# Side-chain choices in a minibinder for a LuxR family response regulator

Target, a LuxR family DNA-binding response regulator: MDTEREPVRVVIVDDDQLVRMALRLVIEGEPDLTVVAEAADGDAAITVVDEQRPDVVLMDVRMPGRDGLSATRELLTRPAPPRVLMLTTFDSDDLVLGSLRAGAHGFVLKDTQPPRILDAVRTVADGNPVLSPAATARVIAAATGPQSSHARNSSREAARKQLSTLTERERETARAIADGLGNPEIAKRLHISVATVKAHVGSLFAKLALENRVQIALLVRDAEE

Starting minibinder: MSPAERRRLRYLQRKYRRLQREFDKYMRRRRERGGLGDPALQAKAAFIERWLRYLEEEAAALQ

Co-folded model of the target and the binder:
């Protein structure tokens, strides 16, 4: 680890004191990470984030009172908002989908091994989203089930308008994301380097004003009906 | 073992023991109140056990 950089500043949000203790003990064991505050609910999370201005918020989805979705939605309205990584027990597709639609920067399950959770924090802090291909596919499937034709038509027109601002390569990249492909797979499909794929993905985030790959995938699917 | 590695080992061992003690207290209270079949309790227990194992493995890697 490069010790010349300041540590990633993390806020932990979870209603369970023991879960917060476990996360804090392990995160603070890493030289490149530090926990600057904890919160037990969504309202407290908003307060401590406003005070501490962290790089990353580890946000539990299900909490009494203000839940993780509501808190995430509020935090992302801030100027220069923190990056939000959702941490959950894998039993609520609605809250996960809602959080990703709101712009959460990633999603990991609590049954994920600790080194992978630590790496997810680092990945989100570096500006890269975290979502497994399996979770991406499930979220896309849940979002593209049969829906009212009227609502779909309005979304389609808006989505097509947004996608019209992209180059052909950016559109090809967006479609590959909607198919559930990761960057190495996209690189192979399009016969370009992974570095070029990353550049296209960055351009997609900027041009579409989106925060994560699930939002890109949903936009593409909306345009296709 | 270097002095830095020795300090890290003591840190990991102390954190493991603290987390283990708090976990044991939590599980004891839940047994006394009932509700061991609660899926939310089982998920929290699995989470804590996974993090205890991680601390143990990190400490072992230094030895």

The target site combines a largely nonpolar helical stretch, Leu18 to Gly29, with the Lys110 to Gln113 loop and the helix after it. The binder meets it with two helices. All structures and outcomes here are computed, not measured.

Each candidate is built from and compared with the baseline, the best design so far, initially the starting minibinder.

## 1. K15Y and E22W

Problem: What happens when K15Y and E22W turn charged helix 1 residues aromatic?

Solution: The modelled interface deteriorates. Binder Lys15 and Glu22 originally rest against target Leu25 and Met21, respectively. The candidate cannot be placed reliably, so its contacts offer no explanation, and the baseline stays.

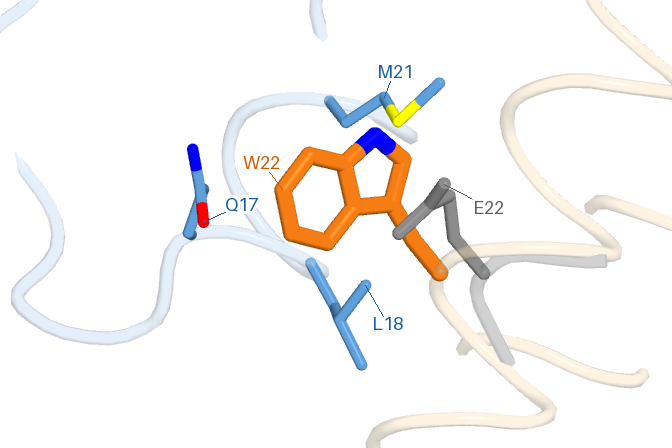
E22W beside target Gln17, Leu18 and Met21, with the old side chain gray, the new orange and target residues blue. The close-ups each come from a single predicted structure, whose polar contacts are dashed; a bond that most other predictions lack is treated as absent in the text.

## 2. A43G and R50A

Problem: How does helix 2 respond to trimming by A43G and R50A?

Solution: The pair is predicted to be damaging and is dropped. Binder Ala43 has no steady partner, but Arg50 hydrogen-bonds to the target's Lys110 backbone and lies along Asp111, Gln113 and Pro114. Alanine cannot supply that bond, and glycine may loosen the helix; no dependable arrangement emerges.

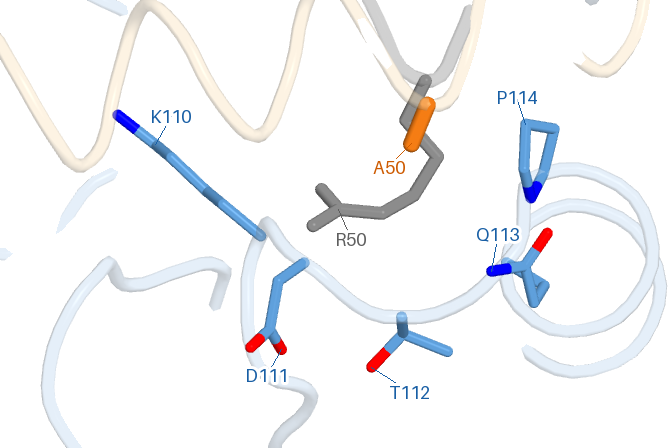
R50A beside target residues Lys110 to Pro114.

## 3. F47Y and R50K

Problem: What do the conservative helix 2 replacements F47Y and R50K do?

Solution: The modelled interface deteriorates, leaving the baseline unchanged. Binder Phe47 contacts target Val19, Leu23 and Lys110, and tyrosine keeps its ring. Lysine keeps the charge of binder Arg50 but may miss its backbone partner, although the candidate's placement is too uncertain to tell.

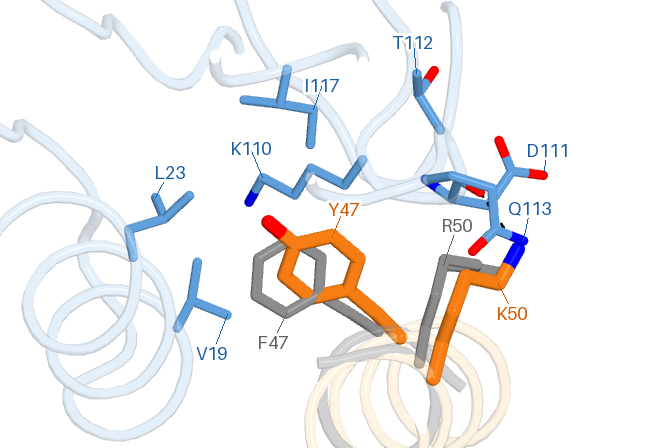
R50K and F47Y near target Val19, Leu23, Lys110 and Asp111.

## 4. F23L and Y54L

Problem: How does leucine compare with aromatic rings in F23L and Y54L?

Solution: This candidate is predicted to be severely damaging and is set aside. Binder Phe23 only grazes target Leu18, whereas binder Tyr54 covers target Val26, Pro114 and Pro115. Losing that broader coverage is a plausible cause, but no reliable new contacts are available.

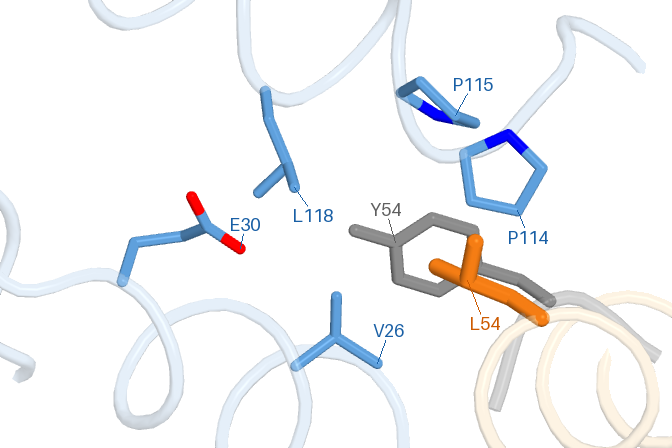
Y54L near target Val26, Pro114, Pro115 and Leu118.

## 5. L19Y and Y54K

Problem: What follows from L19Y in helix 1 and Y54K in helix 2?

Solution: The modelled interface deteriorates sharply, so neither is kept. Binder Leu19 nestles among target Met21, Ala22 and Leu25, where tyrosine may be too large. Binder Lys54 would bring charge to a nonpolar patch. Without a settled binding geometry, both explanations remain inferences.

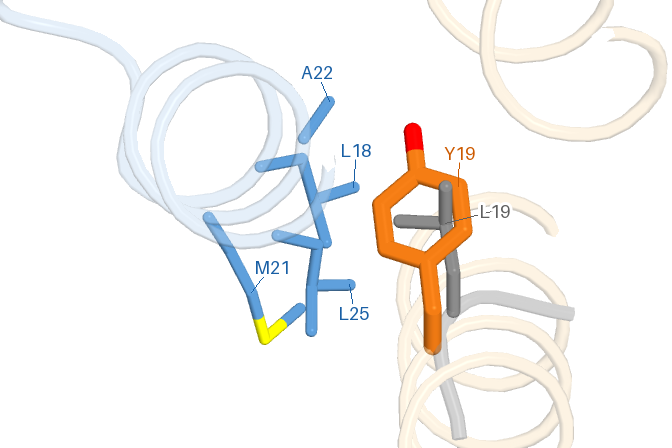
L19Y beside target Leu18, Met21, Ala22 and Leu25.

## 6. L19Y and R50H

Problem: How does L19Y fare alongside R50H?

Solution: Together they are predicted to be strongly damaging, and the baseline holds. The complex is poorly defined. Histidine may fall short of the target backbone that binder Arg50 reaches, and crowding at binder position 19 is again possible.

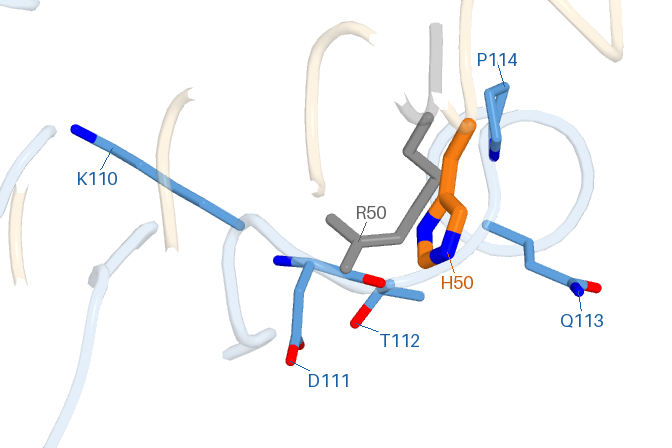
R50H beside target residues Lys110 to Pro114.

## 7. R50Y and W51Y

Problem: What comes of neighbouring tyrosines in helix 2, through R50Y and W51Y?

Solution: The modelled interface deteriorates and both are discarded. Binder Trp51 spans target Ala22, Leu23, Val26, Pro114 and Ile117. The candidate alters that ring and removes the adjacent arginine's hydrogen-bonding group; with no trustworthy placement, the cause stays open.

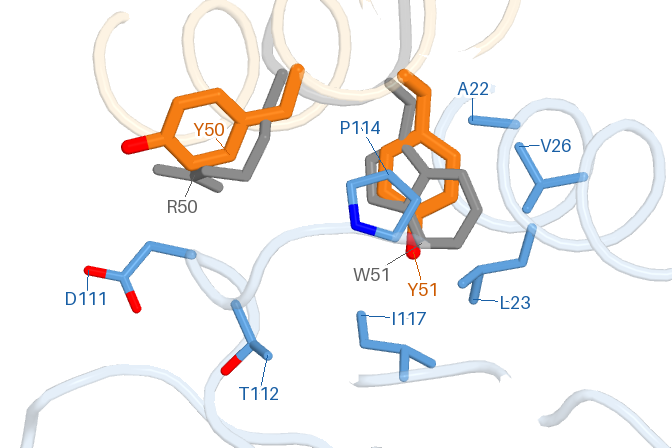
W51Y and R50Y near target Ala22, Val26, Asp111 and Pro114.

## 8. R18Y and F23S

Problem: What is the effect of R18Y and F23S in helix 1?

Solution: They are predicted to be damaging and are not retained. Binder Arg18 and Phe23 merely brush target Met21 and Leu18, respectively, which hardly explains why the candidate finds no clear position. Perhaps serine supports the binder's own fold less well.

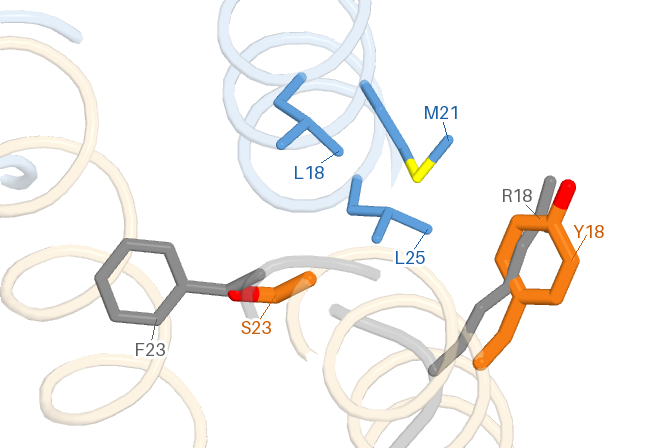
R18Y and F23S near target Leu18, Met21 and Leu25.

## 9. F47E and Y54M

Problem: How does helix 2 fare with flexible side chains from F47E and Y54M?

Solution: The modelled interface deteriorates greatly; the baseline remains. The binder loses rings facing target Val19 and Val26, and no convincing complex results. Burying glutamate's charge beside target Val19 and Leu23 would probably be costly, though methionine may also contribute.

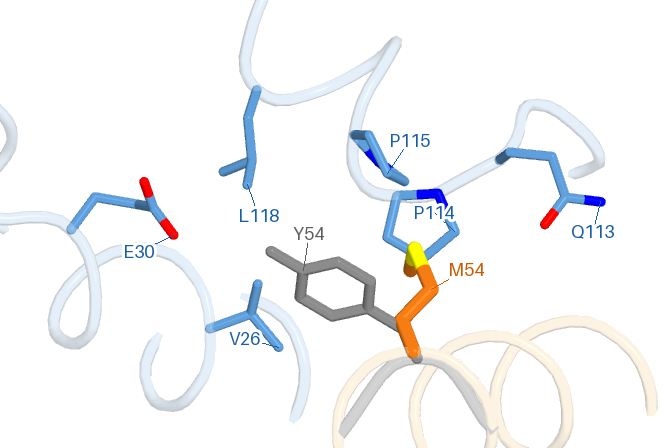
Y54M, with the candidate laid onto the earlier design's pose, near target Val26, Pro114 and Pro115.

## 10. Y26F and W51H

Problem: What happens when Y26F removes a hydroxyl in helix 1 and W51H shrinks a ring in helix 2?

Solution: The modelled interface improves greatly, making this candidate the baseline. Binder Phe26 still meets target Leu18. Binder His51 keeps target Ala22, Val26 and Pro114 but gives up Leu23 and Ile117. Elsewhere, binder Tyr11 gains a hydrogen bond to target Glu28, while binder Glu22 and Leu55 reach target Leu18 and Leu25, respectively.

Phenylalanine may suit its nonpolar partner better, and the smaller histidine may let the helices settle. Neither replacement can be credited alone.

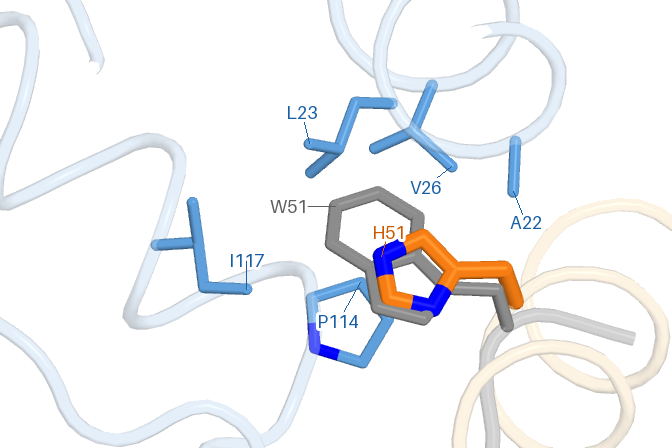
W51H among target Ala22, Leu23, Val26, Pro114 and Ile117.

## 11. K15A and M27Q

Problem: What do K15A and M27Q do in helix 1?

Solution: They are predicted to be advantageous, and both enter the baseline. Binder Ala15 touches target Leu25 as lysine did, while position 27 has no steady partner before or after. Binder Arg8 gains a salt bridge to target Glu30, and binder Tyr11 shifts its hydrogen bond from target Glu28 to the Leu25 backbone. The contacts just gained by binder Glu22 and Leu55 disappear. Alanine's preference for helices might help, but its effect is not isolated.

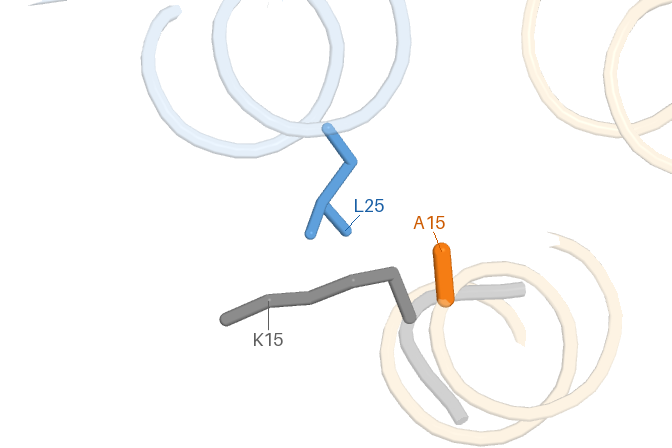
K15A beside target Leu25, with the old binder laid onto the new pose.

## 12. A15G and L55A

Problem: What results from shortening a side chain in each helix with A15G and L55A?

Solution: The pair is predicted to be tolerated, without displacing the baseline. Binder Gly15 only skims target Leu25, and position 55 switches from target Val26 to Leu25. Binder Leu19 picks up target Leu18 and Leu25, possibly compensating.

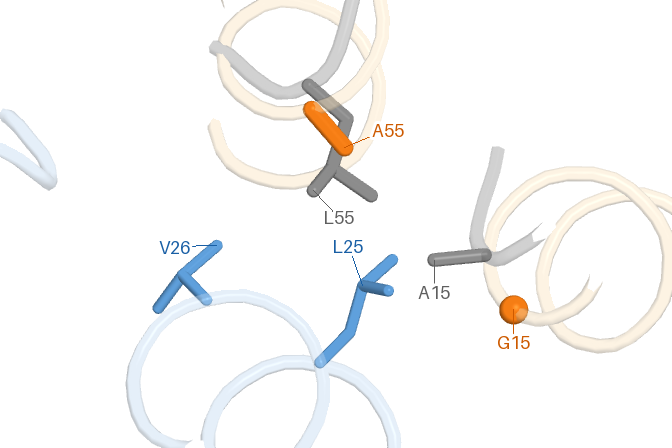
L55A and A15G beside target Leu25 and Val26.

## 13. E22L and F47Y

Problem: What if E22L removes a charge while F47Y adds a hydroxyl?

Solution: The modelled interface holds about level, so the baseline stands. Binder position 22 moves from target Met21 to Leu18. Binder Tyr47 loses target Leu23 but hydrogen-bonds to the Val19 backbone, perhaps an even trade.

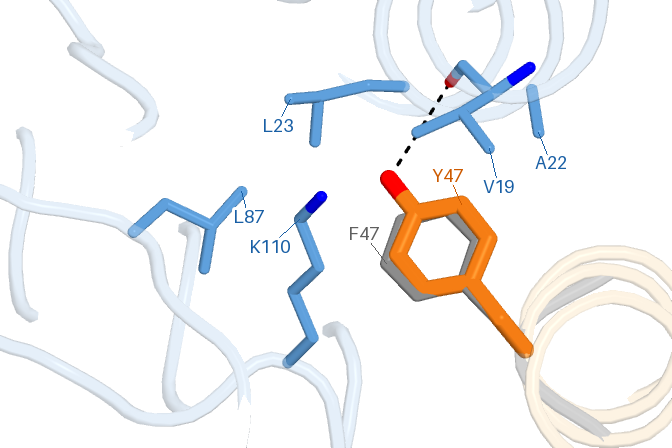
F47Y near target Val19, Leu23 and Lys110.

## 14. A15I and F26Y

Problem: How does helix 1 respond to A15I and F26Y?

Solution: The combination is predicted to be severely damaging and is dropped. Binder Ile15 and Tyr26 retain target Leu25 and Leu18, respectively, yet binder Arg50 loses target Gln113 and Pro114. The local contacts do not explain this. The restored hydroxyl may be awkward to bury, or isoleucine's branching near the backbone may strain the helix.

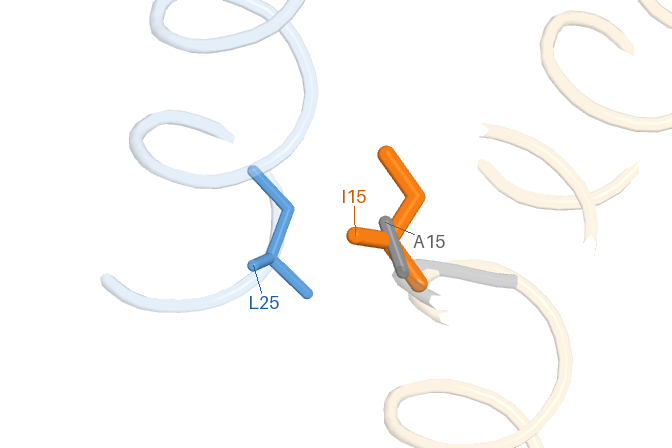
A15I beside target Leu25.

## 15. R8A and F47Y

Problem: What happens when R8A in helix 1 accompanies F47Y?

Solution: These replacements are predicted to be tolerated, though neither is carried forward. Binder Ala8 loses arginine's salt bridge to target Glu30 and hydrogen bond to the Gly29 backbone. Binder Tyr47 again bonds to the target's Val19 backbone. Either that compensates, or the arginine contributes little.

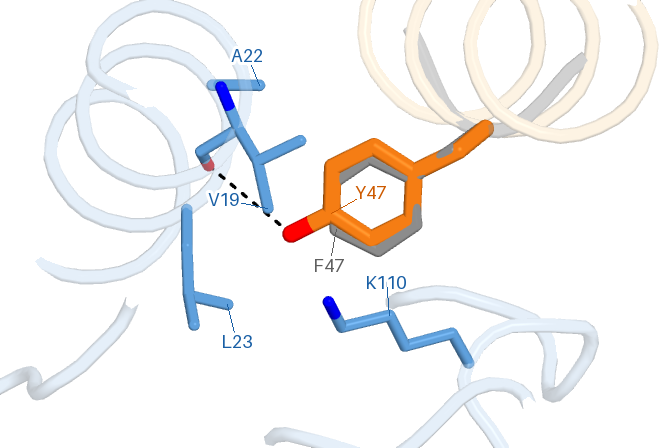
F47Y beside target Val19, Ala22, Leu23 and Lys110.

## 16. A15F and L55M

Problem: What do the nonpolar replacements A15F and L55M bring?

Solution: The modelled interface is about as good as before, and the baseline is retained. Binder Phe15 extends beyond target Leu25 to Met21 and Arg24, while binder Met55 adds target Leu25 to Val26. However, binder Arg8 loses its salt bridge and Tyr11 its hydrogen bond, which may offset the extra packing.

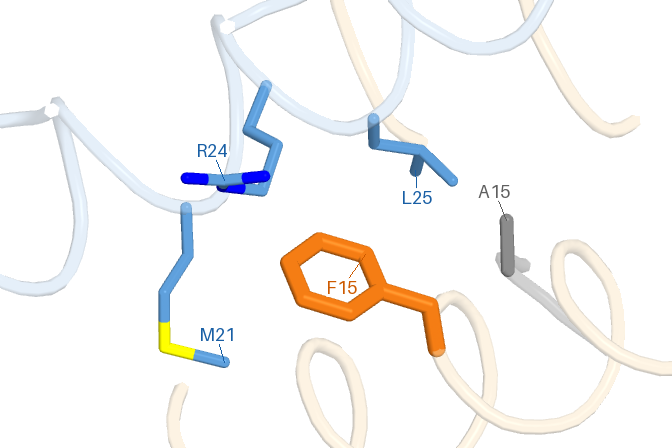
A15F beside target Met21, Arg24 and Leu25.

## What the target favors

Candidate 11, carrying K15A, Y26F, M27Q and W51H, is the best overall, with a predicted interface far better than the start.

Final minibinder: MSPAERRRLRYLQRAYRRLQREFDKFQRRRRERGGLGDPALQAKAAFIERHLRYLEEEAAALQ

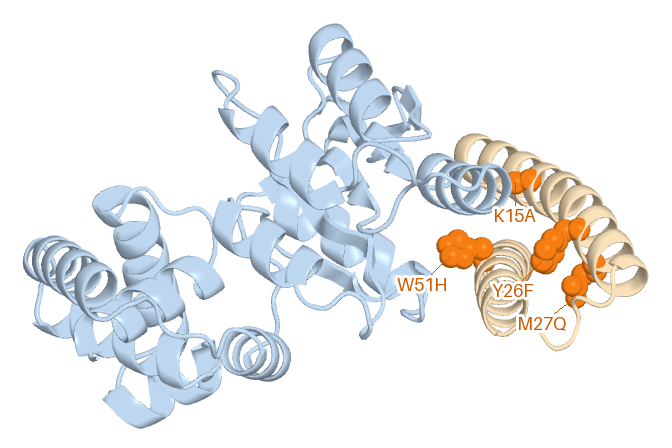
The final complex, with the target pale blue, the binder pale orange and side chains that differ from the start as orange spheres.

The predictions favor nonpolar coverage of the target helix from Leu18 to Val26, supplied by binder Leu19, Phe26, Phe47 and Ile48. Binder His51 and Tyr54 bridge target Val26 and Pro114, with the compact histidine favored in combination with Phe26. Around this core, binder Arg50 bonds to the target's Lys110 backbone, and binder Lys44, never varied, pairs with target Asp16.

Binder positions 8, 15, 22 and 55 appear more permissive, and position 47 accepts phenylalanine or tyrosine in the final background. Because replacements always come in pairs, the cautions are inferences: the predictions favor keeping binder Arg50 and Tyr54, and avoiding tyrosine at 19, glutamate at 47, smaller side chains at 23, and Ile15 combined with Tyr26.